User: The target is the ABC transporter C-terminal domain-containing protein from Auritidibacter ignavus.

Target sequence: MAERPAVGNIWPTLADLGSIERKLEKLNTELTELEEKMVAHDQTDFEGLADLTAQVSGLREEIDTKESRWLELLDAVES

Starting minibinder: MNAEELEEAIKEVKKEIREAEKDLKDFRDAAKKNGGGDPEEVAEIIGQLLARLISLNKERQELMRQLRARKMEDAAEKLLN

The predicted pose of the binder on its target:
């Protein structure tokens, strides 16, 4: 039965939880600002929108990665 | 909702986000290939797709907040037992 990731991860701590949560707050704020920028952008500027869309997707993937680590830390604290 | 139910809801919202991003890309690609079409119609549809994506991202964040709170509560209960 799988126990944990195979990567050399740092064991969960309260400090690590605080750090990841602060980073997630910043990333989610950046995502909101980028989405607002997309809404305000000239919707017929397909190249500009494609660039903004790529930035949103990259940010969402970074958020997804950090949220997964966050859940790992929360599960370690709970156990 | 318990933690397991919240985790499943978050998985569903993340799936819907991926689908909404794909819909936006697909619509924009189709509009580009067809010479842009009617600018007002294109802007309206893209605006609707963006509104959906923004709403889903807000829902994801709210569910994550609820999950954090539930997991912290569950952890505290386990320490008492």
């Amino acid at each position: 039965m799988a126990e944990r990731p195979a990567v050399g991860n740092i064991w969960p701590t309260l400090a690590d939880l605080g750090s990841i949560e602060r980073k997630l707050e910043k990333l989610n704020t950046e995502l909101t600002e980028l989405e607002e920028k997309m809404v305000a952008h000239d919707q017929t500027d397909f190249e500009g929108l494609a660039d903004l869309t790529a930035q949103v997707s990259g940010l969402r993937e970074e958020i997804d990665t950090k949220e997964s680590r966050w859940l790992e830390l929360l599960d370690a604290v709970e156990s | 909702m318990n933690a397991e139910e919240l985790e499943e809801a978050i998985k569903e919202v993340k799936k819907e986000i991926r689908e909404a991003e794909k819909d936006l890309k697909d619509f924009r690609d189709a509009a580009k290939k067809n010479g842009g079409g009617d600018p007002e119609e294109v802007a309206e549809i893209i605006g609707q797709l963006l509104a959906r994506l923004i709403s889903l991202n807000k829902e994801r964040q709210e569910l994550m907040r609820q999950l954090r709170a539930r997991k912290m509560e569950d952890a505290a209960e386990k320490l008492l037992n």

Model: All structures and binding outcomes here are predictions from a scored model of the interface, not measurements.

User: What do the binder mutations M64K and K78Q do?

Model: M64 rests against target E67, W70 and L71, and K78 against target E78. The variant underperforms the starting design in silico, so the start remains the baseline. K64 forms a salt bridge with E67 but leaves L71, and Q78 only grazes the target. A charge beside the hydrophobic W70 and L71 may be costly.

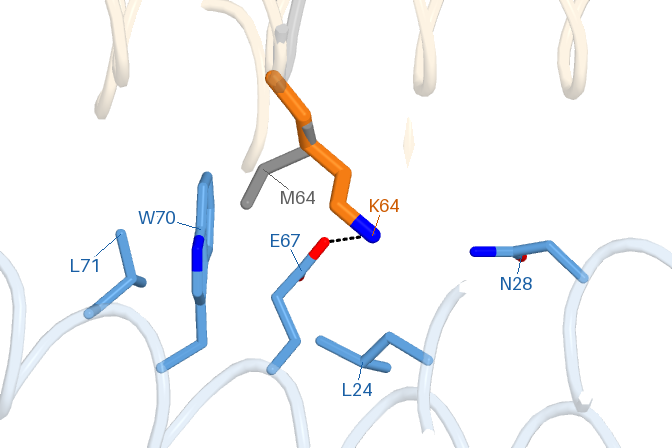
M64K near target E67, W70 and L71, with the old side chain gray, the new one orange and target residues blue. Only one of the repeated predictions is pictured each time, with dashes for its possible hydrogen bonds; the discussion ignores those that don't recur across predictions.

User: What about L50Y with L53K?

Model: L50 sits on target M38 and V39, while L53 brushes target E35. This pair is inferior by the score and is dropped. Y50 keeps both partners and K53 gains a salt bridge with E35, so the contacts don't explain the decline.

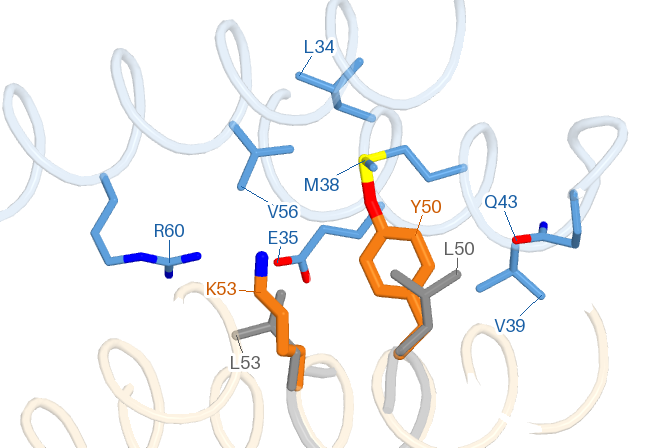
L50Y and L53K near target E35, M38 and V39.

User: And E21W with I54R?

Model: Binder E21 forms a salt bridge with target R60, and I54 leans on target E35. In silico, the variant underperforms the baseline. W21 spreads over target M38, T53, V56 and R60, and R54 pairs with target E36. These gains may not repay the lost salt bridges from binder E21 and R68.

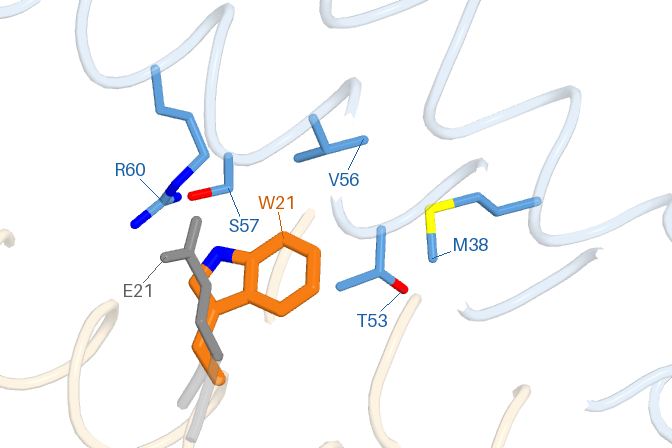
E21W near target M38, T53, V56 and R60.

User: How do R18Y and L53E fare?

Model: R18 only skims target R60, as L53 does target E35. The score rates this variant inferior. Y18 finds no stable partner, and E53 pairs with target R60 but sits near the like-charged E35. Binder N57 also loses its hydrogen bond to E35, leaving no single clear cause.

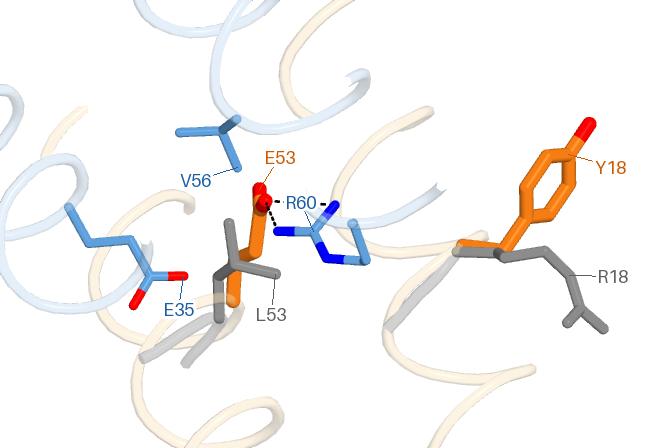
L53E and R18Y, shown with target E35, V56 and R60.

User: What happens with L24F and K71Q?

Model: Binder L24 hardly reaches target M38, while K71 lies on target L74 and forms salt bridges with D75 and E78. Together the mutations underperform in silico. F24 meets target T53, and Q71 retains only L74. Removing a positive charge from this acidic stretch plausibly contributes.

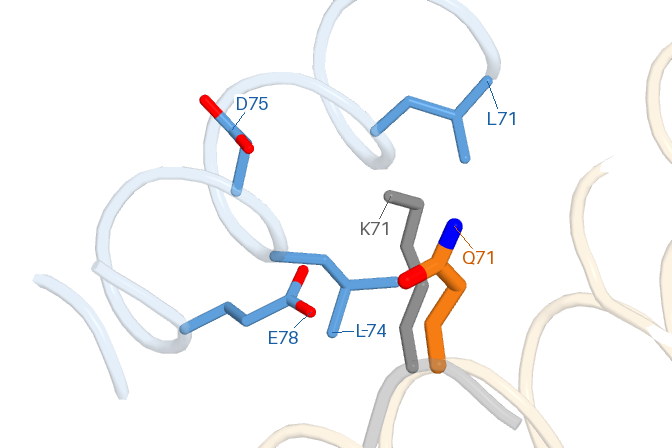
K71Q near target L74, D75 and E78.

User: And R60N with L67P?

Model: Binder R60 hydrogen-bonds to target N28 and pairs with E67, and L67 touches target L71. The result is far inferior by the score. N60 makes just a hydrogen bond to E67, and P67 contacts target W70 and L74. Proline lacks the backbone hydrogen a helix needs, so distortion of the binder's second helix is a likely cause.

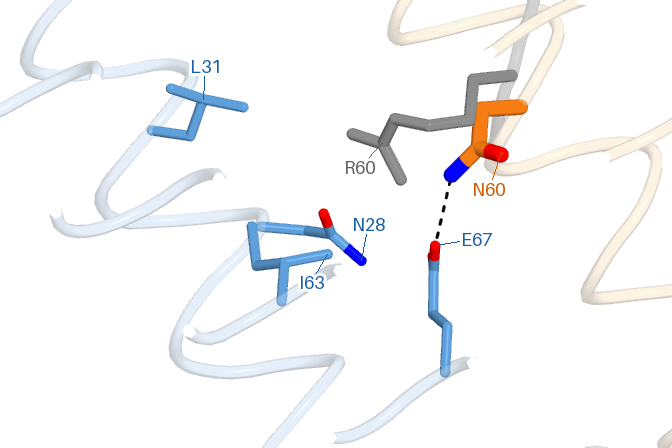
R60N near target N28 and E67.

User: What do G47L and N57D do?

Model: G47 has no lasting contact, while N57 rests on target L31 and hydrogen-bonds to E35. This variant outperforms the baseline in silico and replaces it. L47 reaches target V39 and Q43, and D57 keeps L31 while pairing with target R60, despite the like-charged E35 nearby. The added packing, the salt bridge or leucine's greater helix preference could each help.

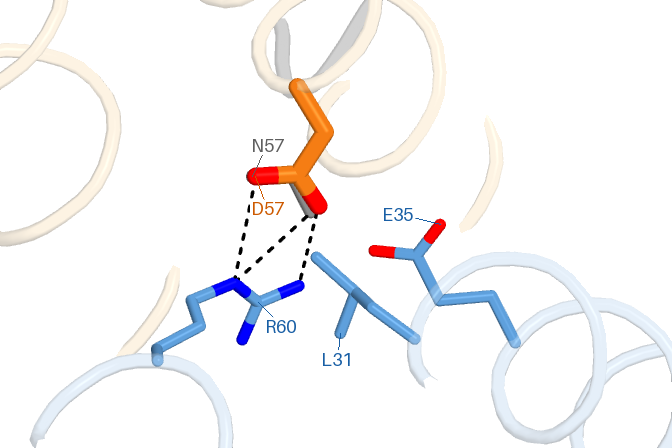
N57D near target L31, E35 and R60.

User: How about K14Q and D74N?

Model: K14 forms salt bridges with target D64 and E67, and D74 sits against the like-charged target E78. By the score, the pair is inferior to the new baseline. N74 hydrogen-bonds to E78, but Q14 merely grazes E67. The lost bridges may outweigh the relieved repulsion.

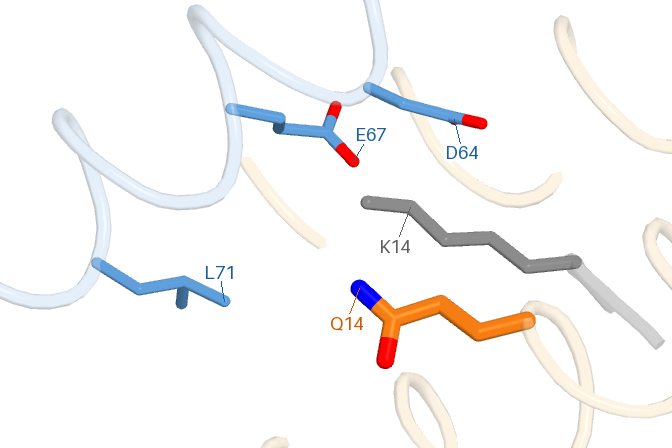
K14Q near target D64 and E67.

User: What comes of K58Q with M64F?

Model: K58 makes no consistent contact, and M64 lies against target E67, W70 and L71. The variant is superior by the score and becomes the baseline. Q58 stays out of the interface, while F64 keeps those partners and adds target L24. The ring probably fills this largely hydrophobic patch more fully, though its effect isn't isolated.

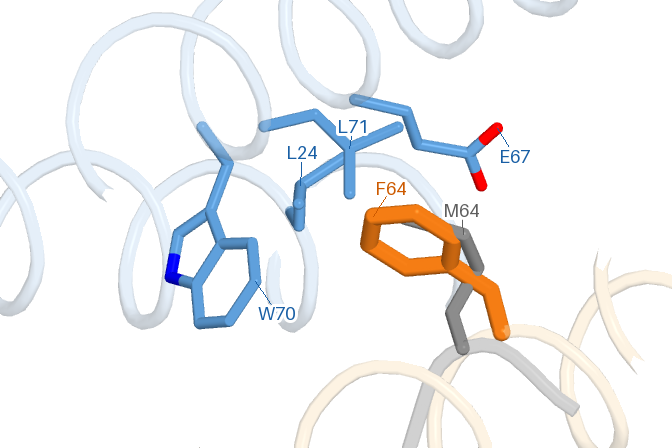
M64F near target L24, E67, W70 and L71.

User: And K14F with L50K?

Model: K14 now pairs with target D64, and L50 covers target M38 and V39. This variant underperforms by a wide margin in silico. F14 touches D64 without a salt bridge, K50 loses V39, and binder R28 loses its hydrogen bond to target T53. Putting a charge on the nonpolar M38 and V39 surface is a likely penalty.

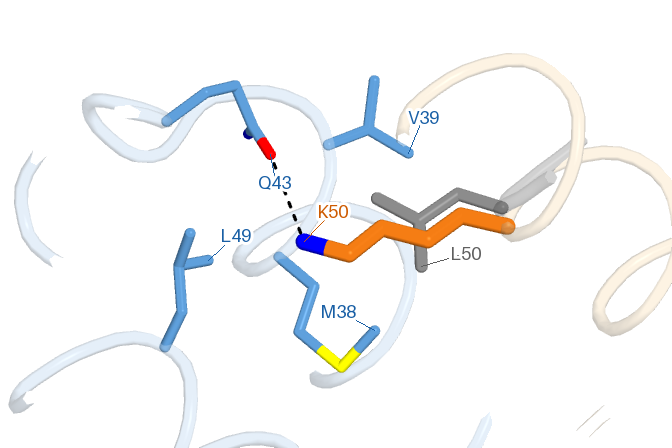
L50K near target M38 and V39.

User: What about D57H and F64L?

Model: D57 contacts target L31 and E35 and pairs with target R60, while F64 fills the patch around target W70. The score finds the variant far inferior. No reliable bound arrangement is predicted, so there are no new contacts to read. Altering two central positions at once may be too disruptive.

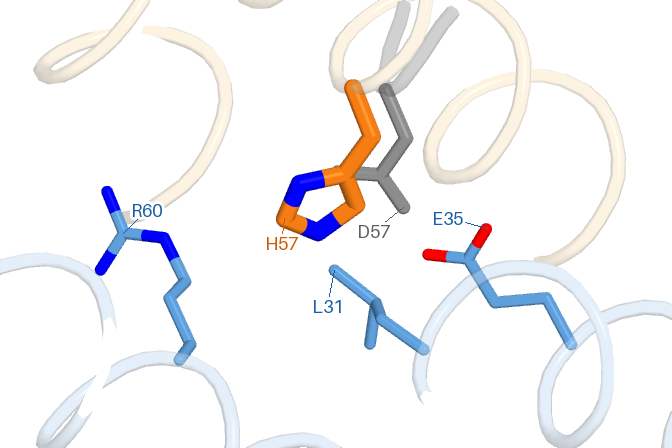
D57H, shown with target L31, E35 and R60.

User: How do E21D and R60K compare?

Model: Binder E21 hydrogen-bonds to target S57 and pairs with target R60, while binder R60 bridges to target D64 and E67. Both mutations preserve charge, and the variant underperforms in silico. D21 loses its partners and K60 keeps only E67. Aspartate is probably too short to reach across.

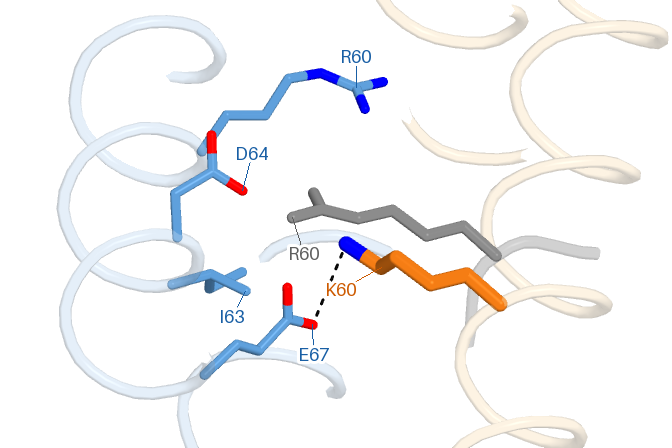
Binder R60K near target D64 and E67.

User: And K14Y with F64Q?

Model: K14 pairs with target D64, and F64 touches target L24, E67, W70 and L71. The variant is about level by the score, and the baseline stays. Y14 lies on target R60, Q64 retains only E67, and binder R68 picks up target L24. These new contacts may compensate, but they don't clearly explain why so much lost packing is tolerated.

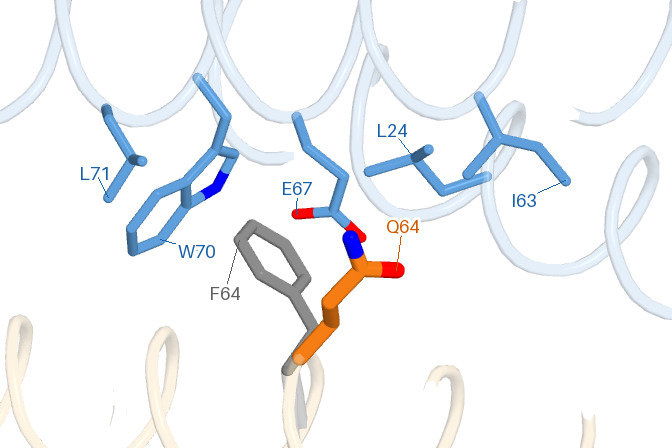
F64Q near target L24, E67, W70 and L71.

User: What do L47H and L53D do?

Model: L47 rests on target V39 and Q43, and L53 skims target E35 and R60. In silico the variant roughly matches the baseline, which is kept. H47 stays on V39 and hydrogen-bonds to its backbone, perhaps making up for losing Q43. D53 remains peripheral.

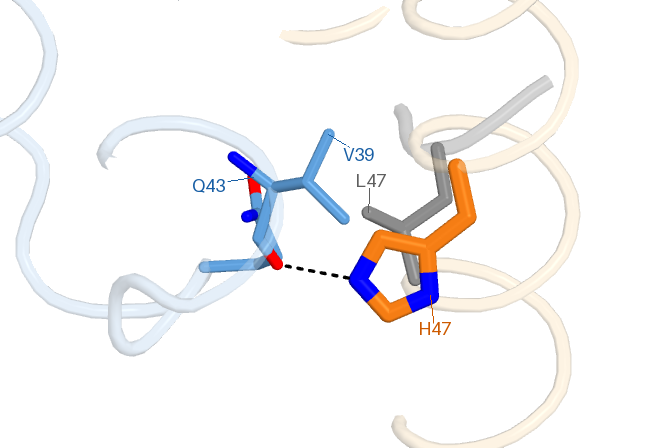
L47H near target V39 and Q43.

User: How about A31E and I46V?

Model: A31 touches target F46, and I46 touches target Q43. The score shows little change, so neither is adopted. E31 scarcely meets F46, and V46 holds on to Q43 while binder L47 loses it. This end of the interface seems fairly forgiving.

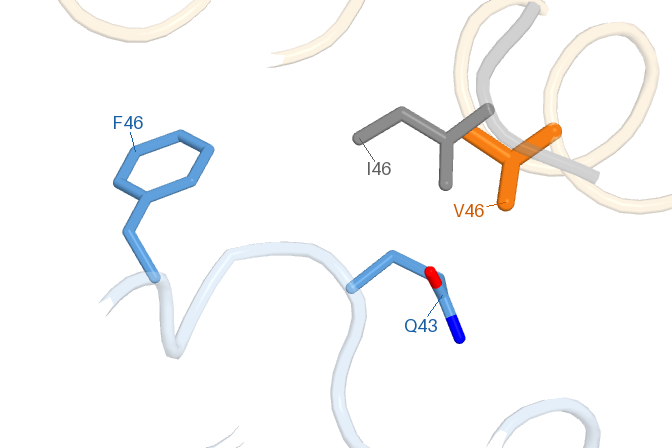
I46V near target Q43 and F46.

User: And I54K with R60M?

Model: I54 leans on target E35, and binder R60 pairs with target D64 and E67. The variant performs about the same in silico, leaving the baseline in place. K54 keeps E35 and adds a salt bridge with target E36, while M60 only brushes E67. The gain may offset the loss, or neither may matter much.

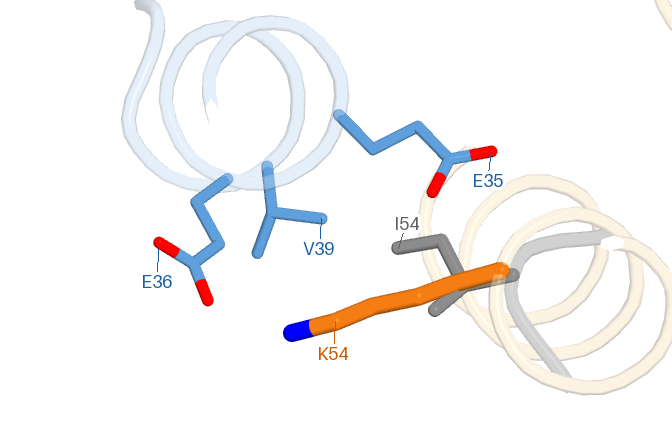
I54K near target E35 and E36.

User: Which design is best overall?

Model: The one carrying G47L, N57D, K58Q and M64F. It is far superior to the start by the score, and its interface is predicted with confidence.

Final design: MNAEELEEAIKEVKKEIREAEKDLKDFRDAAKKNGGGDPEEVAEIILQLLARLISLDQERQELFRQLRARKMEDAAEKLLN

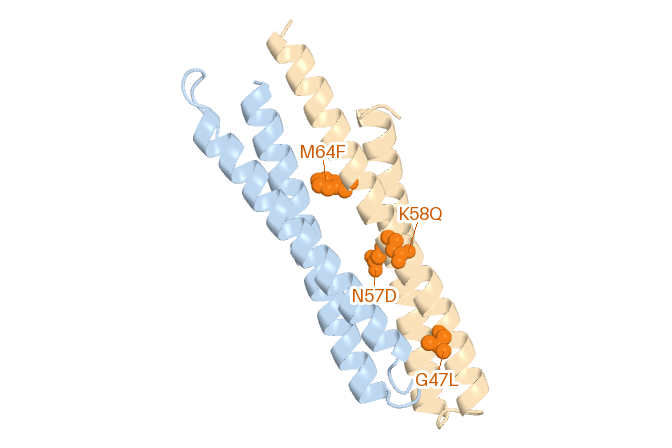
The final complex, with the target pale blue, the binder pale orange and the side chains that differ from the start as orange spheres.

User: What does this target want from a binder?

Model: The predictions favor hydrophobic side chains along the binder's second helix: leucine at 47 and 50 over target M38, V39 and Q43, and phenylalanine at 64 among target L24, W70 and L71. Histidine at 47 and glutamine at 64 are each tolerated in one pairing.

Around that packing, they favor complementary charges. Binder E21 and D57 engage target R60, with glutamate's length apparently useful at 21, while binder K14, R60, R65 and R68 meet target D64, E67 and E25. Binder K71 lies along target W70, L71 and L74. The charges at 14 and 60 can be traded away in some combinations, and positions 31 and 46 accept some change.

The predictions argue against proline within the helix, lysine at 50 or 64, and replacing D57 and F64 together. An extra salt bridge is no guarantee of a better score. Because mutations come in pairs, each single-position preference remains an inference.